The target is a bacterial four helix bundle protein: MKEQKFRKLDVWNKAMDFVEEVYEVTNKFPPKEMYGLTSQLRRSAISIAMNIAEGSGSGSDAEFNRFLNISLRSSYEVMCGIELARRLEYCNESQVDNLLKKCDELSAMISGLKKKLKADS

The starting nanobody, numbered sequentially along its chain: QLQLVESGGGLVQAGGSLRLSCTASGRPSMVGWFRQGPGKEREFVALIIVKFDYPYYADSVKGRFTISRDNAKNTLYLQMNSLKSEDTAVYYCAASREYIANLQGMDYWGKGTRVTVSS

Every structure and every effect on binding described here was predicted by computation, not measured.

## Variant 1: A101M

A101M left predicted affinity about the same, and the parent (the best design so far) was kept. Binder Ala101 had rested against target Leu9 and Trp12, with a backbone hydrogen bond to Ser56. Methionine kept both nonpolar contacts and reached target Ala53, but the hydrogen bond disappeared, as did the contact between binder Leu103 and target Glu54. The gains and losses may have cancelled.

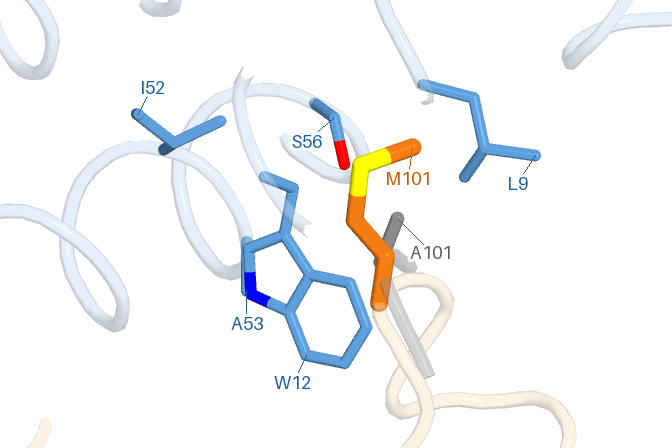
A101M near target Leu9, Trp12, Ala53 and Ser56, with the old side chain gray, the new one orange and target residues blue. In every panel, a dashed line is a polar contact in that particular model; the text follows the consensus of the predictions, so the two can differ.

## Variant 2: N102D

N102D ranked far worse than the parent. Binder Asn102 had only grazed target Ala53, Ser56 and Gly57, yet with aspartate the nanobody could not be placed reliably. Aspartate has nearly the same shape but carries a negative charge and lacks the amide's hydrogen bond donor, so chemistry was a likelier cause than size.

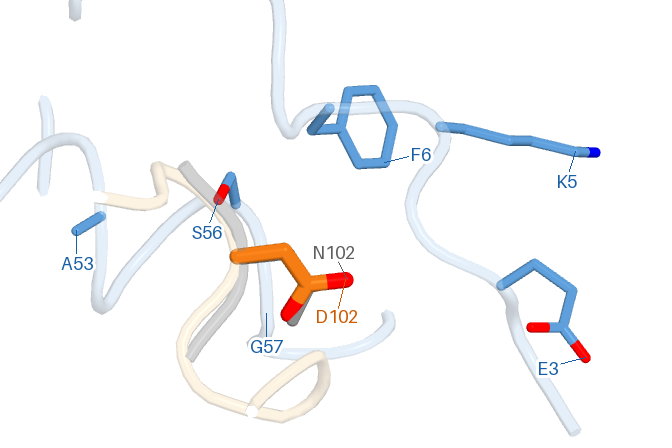
N102D with target Lys5, Ala53, Ser56 and Gly57.

## Variant 3: F52M

Predicted affinity decreased with F52M. Binder Phe52 had lain against target Val19, Glu20 and Tyr23, and methionine touched all of these plus Met16. The wider reach did not help, which suggests that a flat, rigid ring suited this helix surface better than a flexible chain.

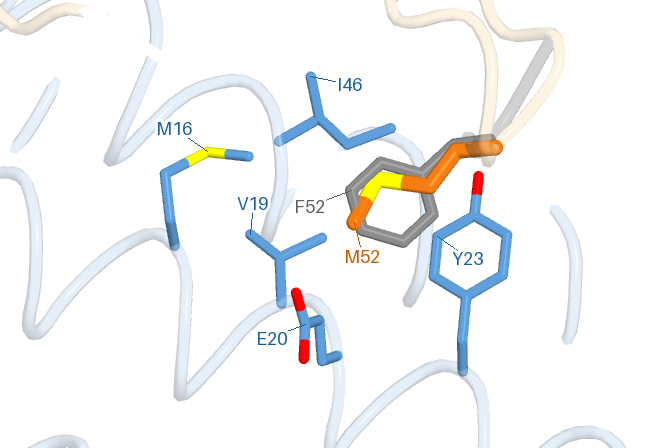
F52M beside target Met16, Val19, Glu20 and Tyr23.

## Variant 4: M30V

The M30V variant scored far below the parent. Binder Met30 had nestled against target Trp12 and Met50, whereas valine gave no dependable binding arrangement. Although also hydrophobic, valine is shorter and branches close to the backbone, so it may have been unable to span that patch.

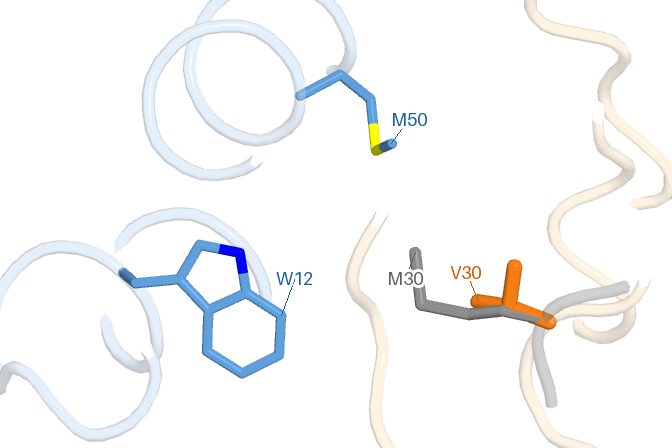
M30V next to target Trp12 and Met50.

## Variant 5: S29Y

With S29Y, predicted affinity was much lower. Binder Ser29 had made no consistent contact with the target, and the variant's position was uncertain, so contacts did not explain the drop. A bulky ring might have disturbed the loop carrying binder Met30.

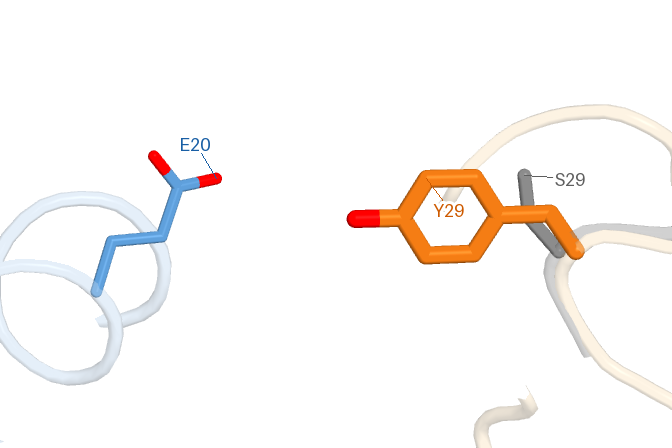
S29Y laid onto the parent's pose, with target Glu20.

## Variant 6: A101S

A101S ranked better and became the new parent. Binder Ser101 still touched target Trp12, though alanine's contact with Leu9 and its backbone hydrogen bond to Ser56 were absent from this model. Nearby, binder Leu103 gained a hydrogen bond from its backbone to that of target Ala53. The small polar side chain may have let the loop settle more favorably against the helix.

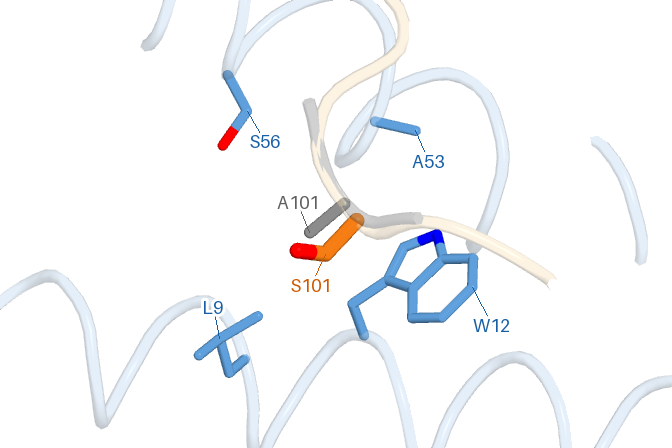
A101S among target Leu9, Trp12, Ala53 and Ser56.

## Variant 7: F52L

F52L decreased predicted affinity sharply. Where phenylalanine had covered target Val19, Glu20 and Tyr23, leucine reached only Tyr23. Binder Asn102 also lost contact with target Ser56, and the backbone bond between binder Leu103 and target Ala53 disappeared. Together with F52M, this suggested that hydrophobicity alone could not replace the ring.

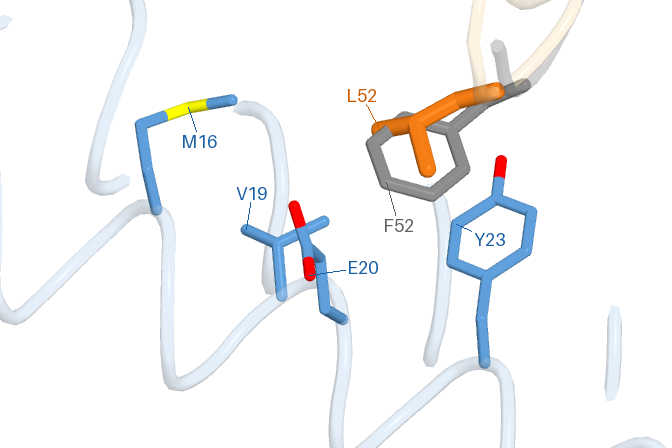
F52L facing target Met16, Val19, Glu20 and Tyr23.

## Variant 8: Y56R

Y56R scored far below the parent. Binder Tyr56 had pressed against target Met50 and Glu54 while hydrogen bonding to Asn51 and Glu54. Arginine could in principle pair with that glutamate, but no credible complex emerged. A flexible, charged chain was probably a poor replacement for a ring lying on methionine.

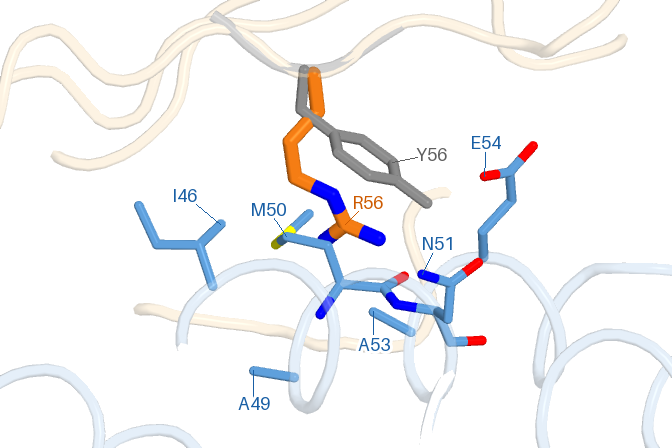
Y56R laid onto the parent's pose, near target Met50, Asn51 and Glu54.

## Variant 9: I100L

The I100L substitution ranked far worse. Binder Ile100 had only brushed target Trp12 and Ala53, but the leucine variant had no well-defined position on the target. Such light contacts hardly explain the loss. Moving the side chain's branch away from the backbone may have changed the loop's preferred shape.

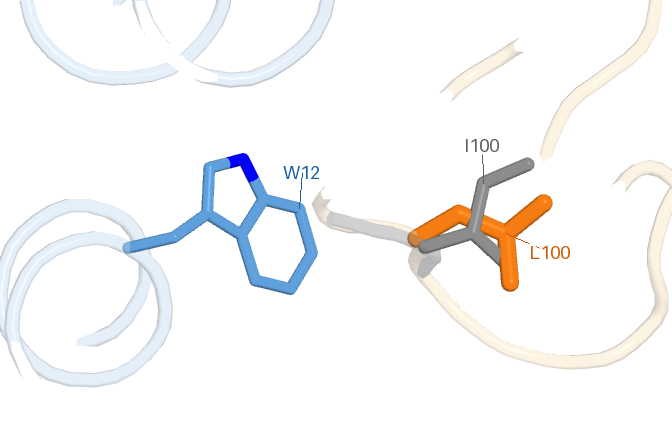
I100L superimposed on the parent's pose, beside target Trp12.

## Variant 10: Y54M

Predicted affinity was far lower for Y54M. Binder Tyr54 had leaned on target Arg43 and Ile46, and with methionine the model could not settle on a binding mode. The long, flexible side chain may have fitted this spot poorly, though there were no trustworthy new contacts to show how.

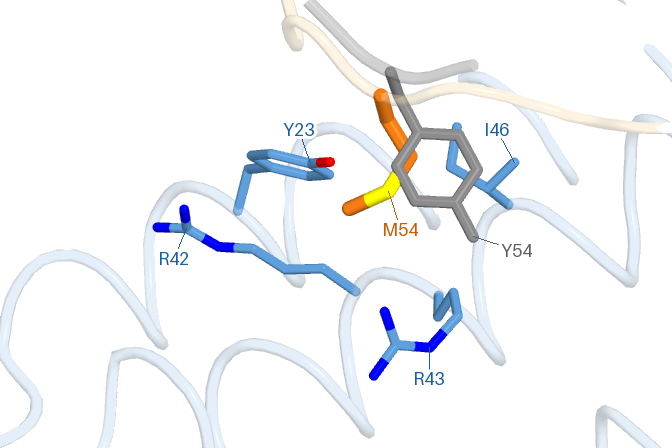
Y54M near target Tyr23, Arg42, Arg43 and Ile46.

## Variant 11: Y54A

Y54A increased predicted affinity and was carried forward alongside A101S. Alanine kept the contact with target Ile46 and gave up Arg43, while binder Leu47 and Leu103 both lost touch with target Met50. These losses do not explain a gain. The ring was evidently dispensable, and a compact residue may have been easier to accommodate than either tyrosine or methionine.

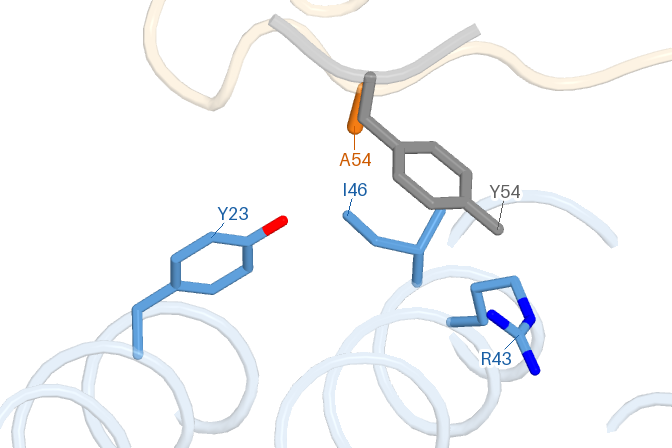
Y54A with target Tyr23, Arg43 and Ile46.

## Variant 12: S101R

S101R ranked far worse than the parent. In that parent, binder Ser101 touched target Trp12 and again showed the backbone hydrogen bond to Ser56. Arg101 instead met target Met79 and formed a salt bridge with Asp104, on a different part of the bundle. Since methionine had been tolerated here, the charge or extra length of arginine may have displaced the binder.

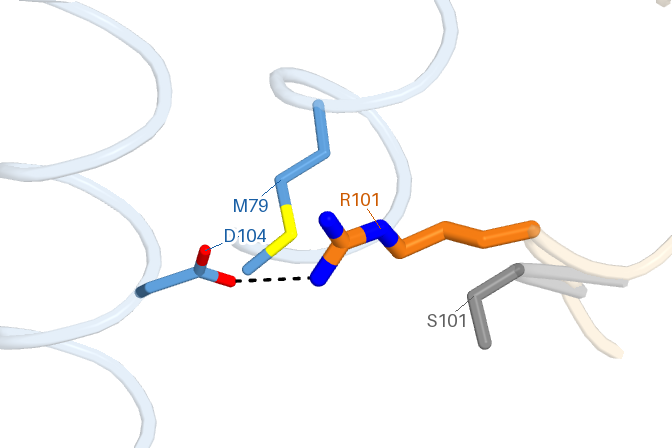
S101R with the parent laid onto the new pose, near target Met79 and Asp104.

## Variant 13: I100V

Predicted affinity was higher with I100V, which joined the parent. Valine skimmed target Trp12 and Ala53 just as isoleucine had, so contacts offered no explanation. Both residues branch at the first side-chain carbon, unlike leucine. The loop may have needed that branching while benefiting from less bulk.

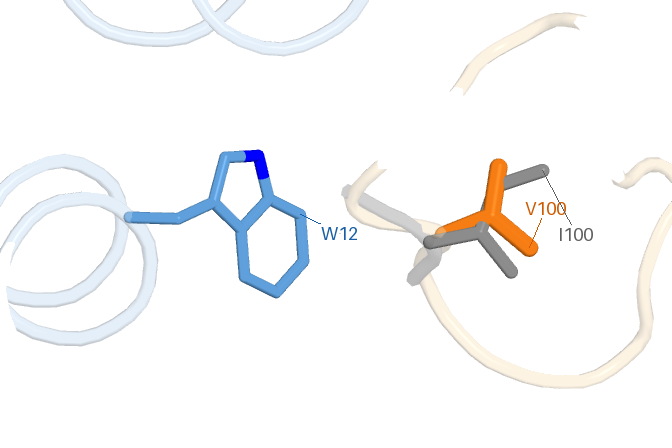
I100V alongside target Trp12.

## Variant 14: Y99L

Y99L scored about level with the parent and was not retained. Binder Tyr99 had contacted target Trp12 and Met16, while leucine touched only Trp12. An aliphatic side chain apparently served about as well as the ring here, in contrast to binder position 52.

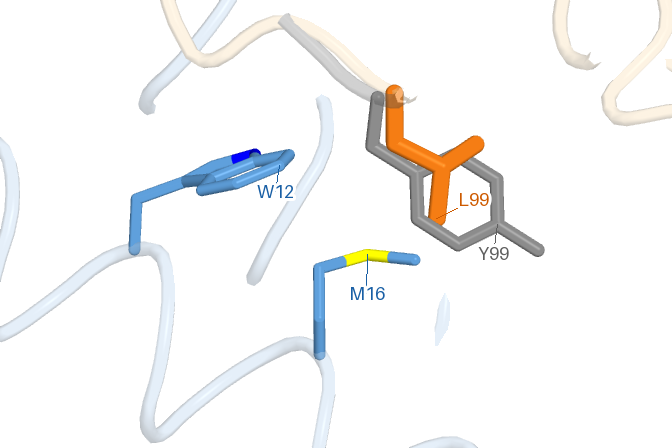
Y99L against target Trp12 and Met16.

## Variant 15: Y56W

Predicted affinity was essentially unchanged by Y56W, so tyrosine stayed. Tryptophan lay against target Ser47, Met50 and Asn51 and kept a hydrogen bond to Glu54, although the one to Asn51 was lost. Like tyrosine, it combines an aromatic face with a hydrogen bond donor, which probably made it an adequate replacement.

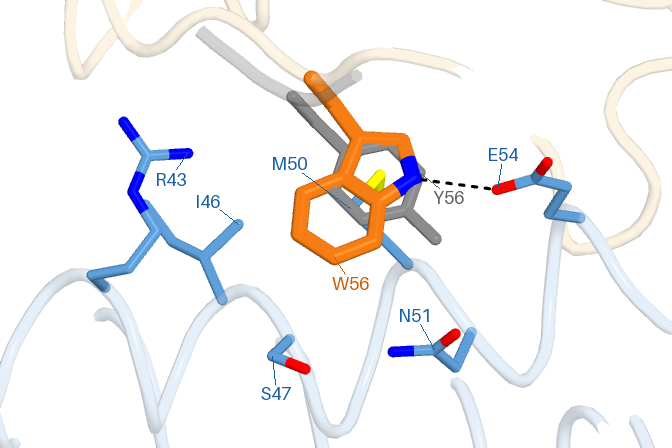
Y56W among target Ser47, Met50, Asn51 and Glu54.

## Variant 16: Y56L

Y56L brought a large decrease in predicted affinity. Tyrosine's contacts with target Met50, Asn51 and Glu54 gave way to a complex too uncertain to interpret. Leucine offers neither a flat ring nor a polar group, and losing both was a plausible cause.

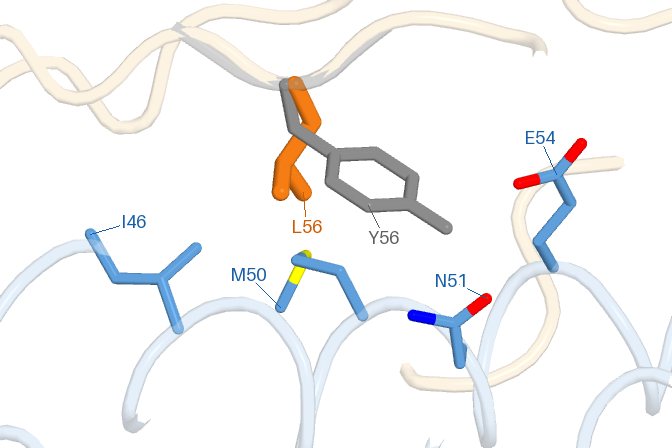
Y56L placed on the parent's pose, with target Ile46, Met50, Asn51 and Glu54.

## Variant 17: Y56F

The Y56F variant ranked worse than the parent. Phenylalanine sat against target Ile46, Met50 and Asn51, and binder Leu47 regained contact with Met50, but the hydrogen bonds to target Asn51 and Glu54 were gone. As only the hydroxyl had been removed, the ring seemed sufficient to hold the pose, with hydrogen bonding adding to predicted affinity.

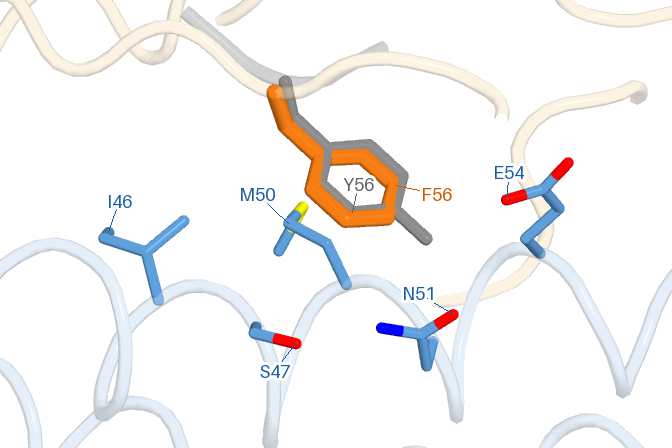
Y56F beside target Ile46, Met50, Asn51 and Glu54.

## Variant 18: Y56Q

With Y56Q, the design scored far below the parent. Glutamine could in principle have replaced tyrosine's hydrogen bonds to target Asn51 and Glu54, but no reliable placement was found. As with arginine and leucine, the likely problem was the missing aromatic surface over target Met50.

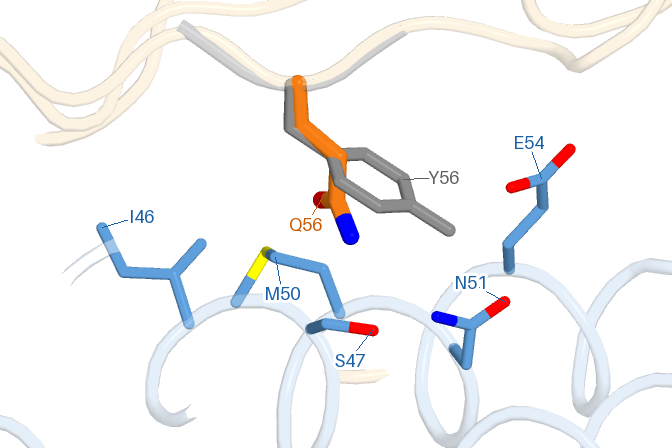
Y56Q overlaid on the parent's pose, near target Met50, Asn51 and Glu54.

## Variant 19: G105E

G105E scored above the parent and was kept. Neither glycine nor glutamate at this binder position touched the target consistently, although binder Leu47 recovered its contact with target Met50. The benefit was presumably indirect, perhaps from a less flexible loop or the change in charge.

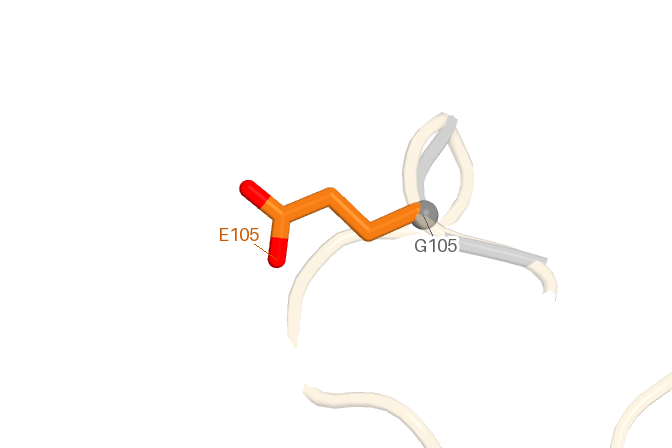
G105E, with no target residue close enough to be drawn.

## What the predictions favor

The best design combined A101S, Y54A, I100V and G105E, ranked far better than the start, and had a confidently predicted interface.

Its sequence: QLQLVESGGGLVQAGGSLRLSCTASGRPSMVGWFRQGPGKEREFVALIIVKFDAPYYADSVKGRFTISRDNAKNTLYLQMNSLKSEDTAVYYCAASREYVSNLQEMDYWGKGTRVTVSS

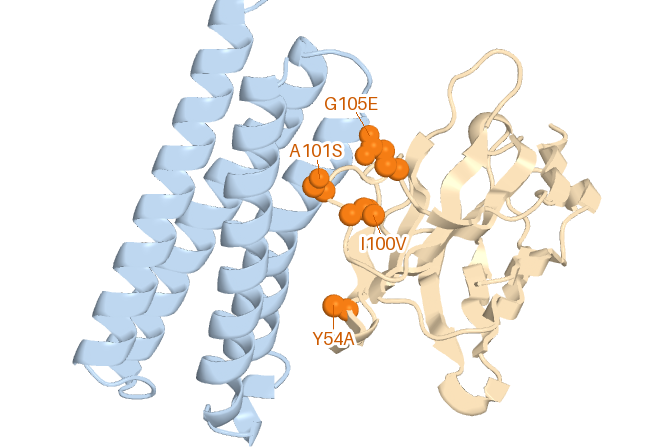
The final complex, with the target pale blue, the binder pale orange and side chains that differ from the start as orange spheres.

The predictions favor hydrophobic coverage of target Trp12, Ile46 and Met50, supplied here largely by binder Met30, Leu47 and Ile49, together with aromatic residues at binder positions 52 and 56. Position 52 did best as phenylalanine against target Val19, Glu20 and Tyr23. Position 56 did best as tyrosine or tryptophan, covering target Met50 and hydrogen bonding to Glu54. Binder Lys51 formed a salt bridge with target Glu20, but was never varied.

In the binder's long loop, the favored choices are a small, beta-branched valine at 100, serine at 101 and asparagine at 102. In the final model Asn102 hydrogen bonded to the backbone of target Ser56 and Gly57, while binder Leu103 paired backbone to backbone with target Ala53. Alanine is favored at binder position 54 and glutamate at 105, and position 99 accepted either tyrosine or leucine.

The predictions argue against removing the binder's rings at 52 or 56, shortening Met30 to valine, or placing tyrosine at 29, methionine at 54, leucine at 100, arginine at 101 or aspartate at 102. Several of these positions had little contact with the target when tested, so a light touch should not be taken to mean that a residue is free to change.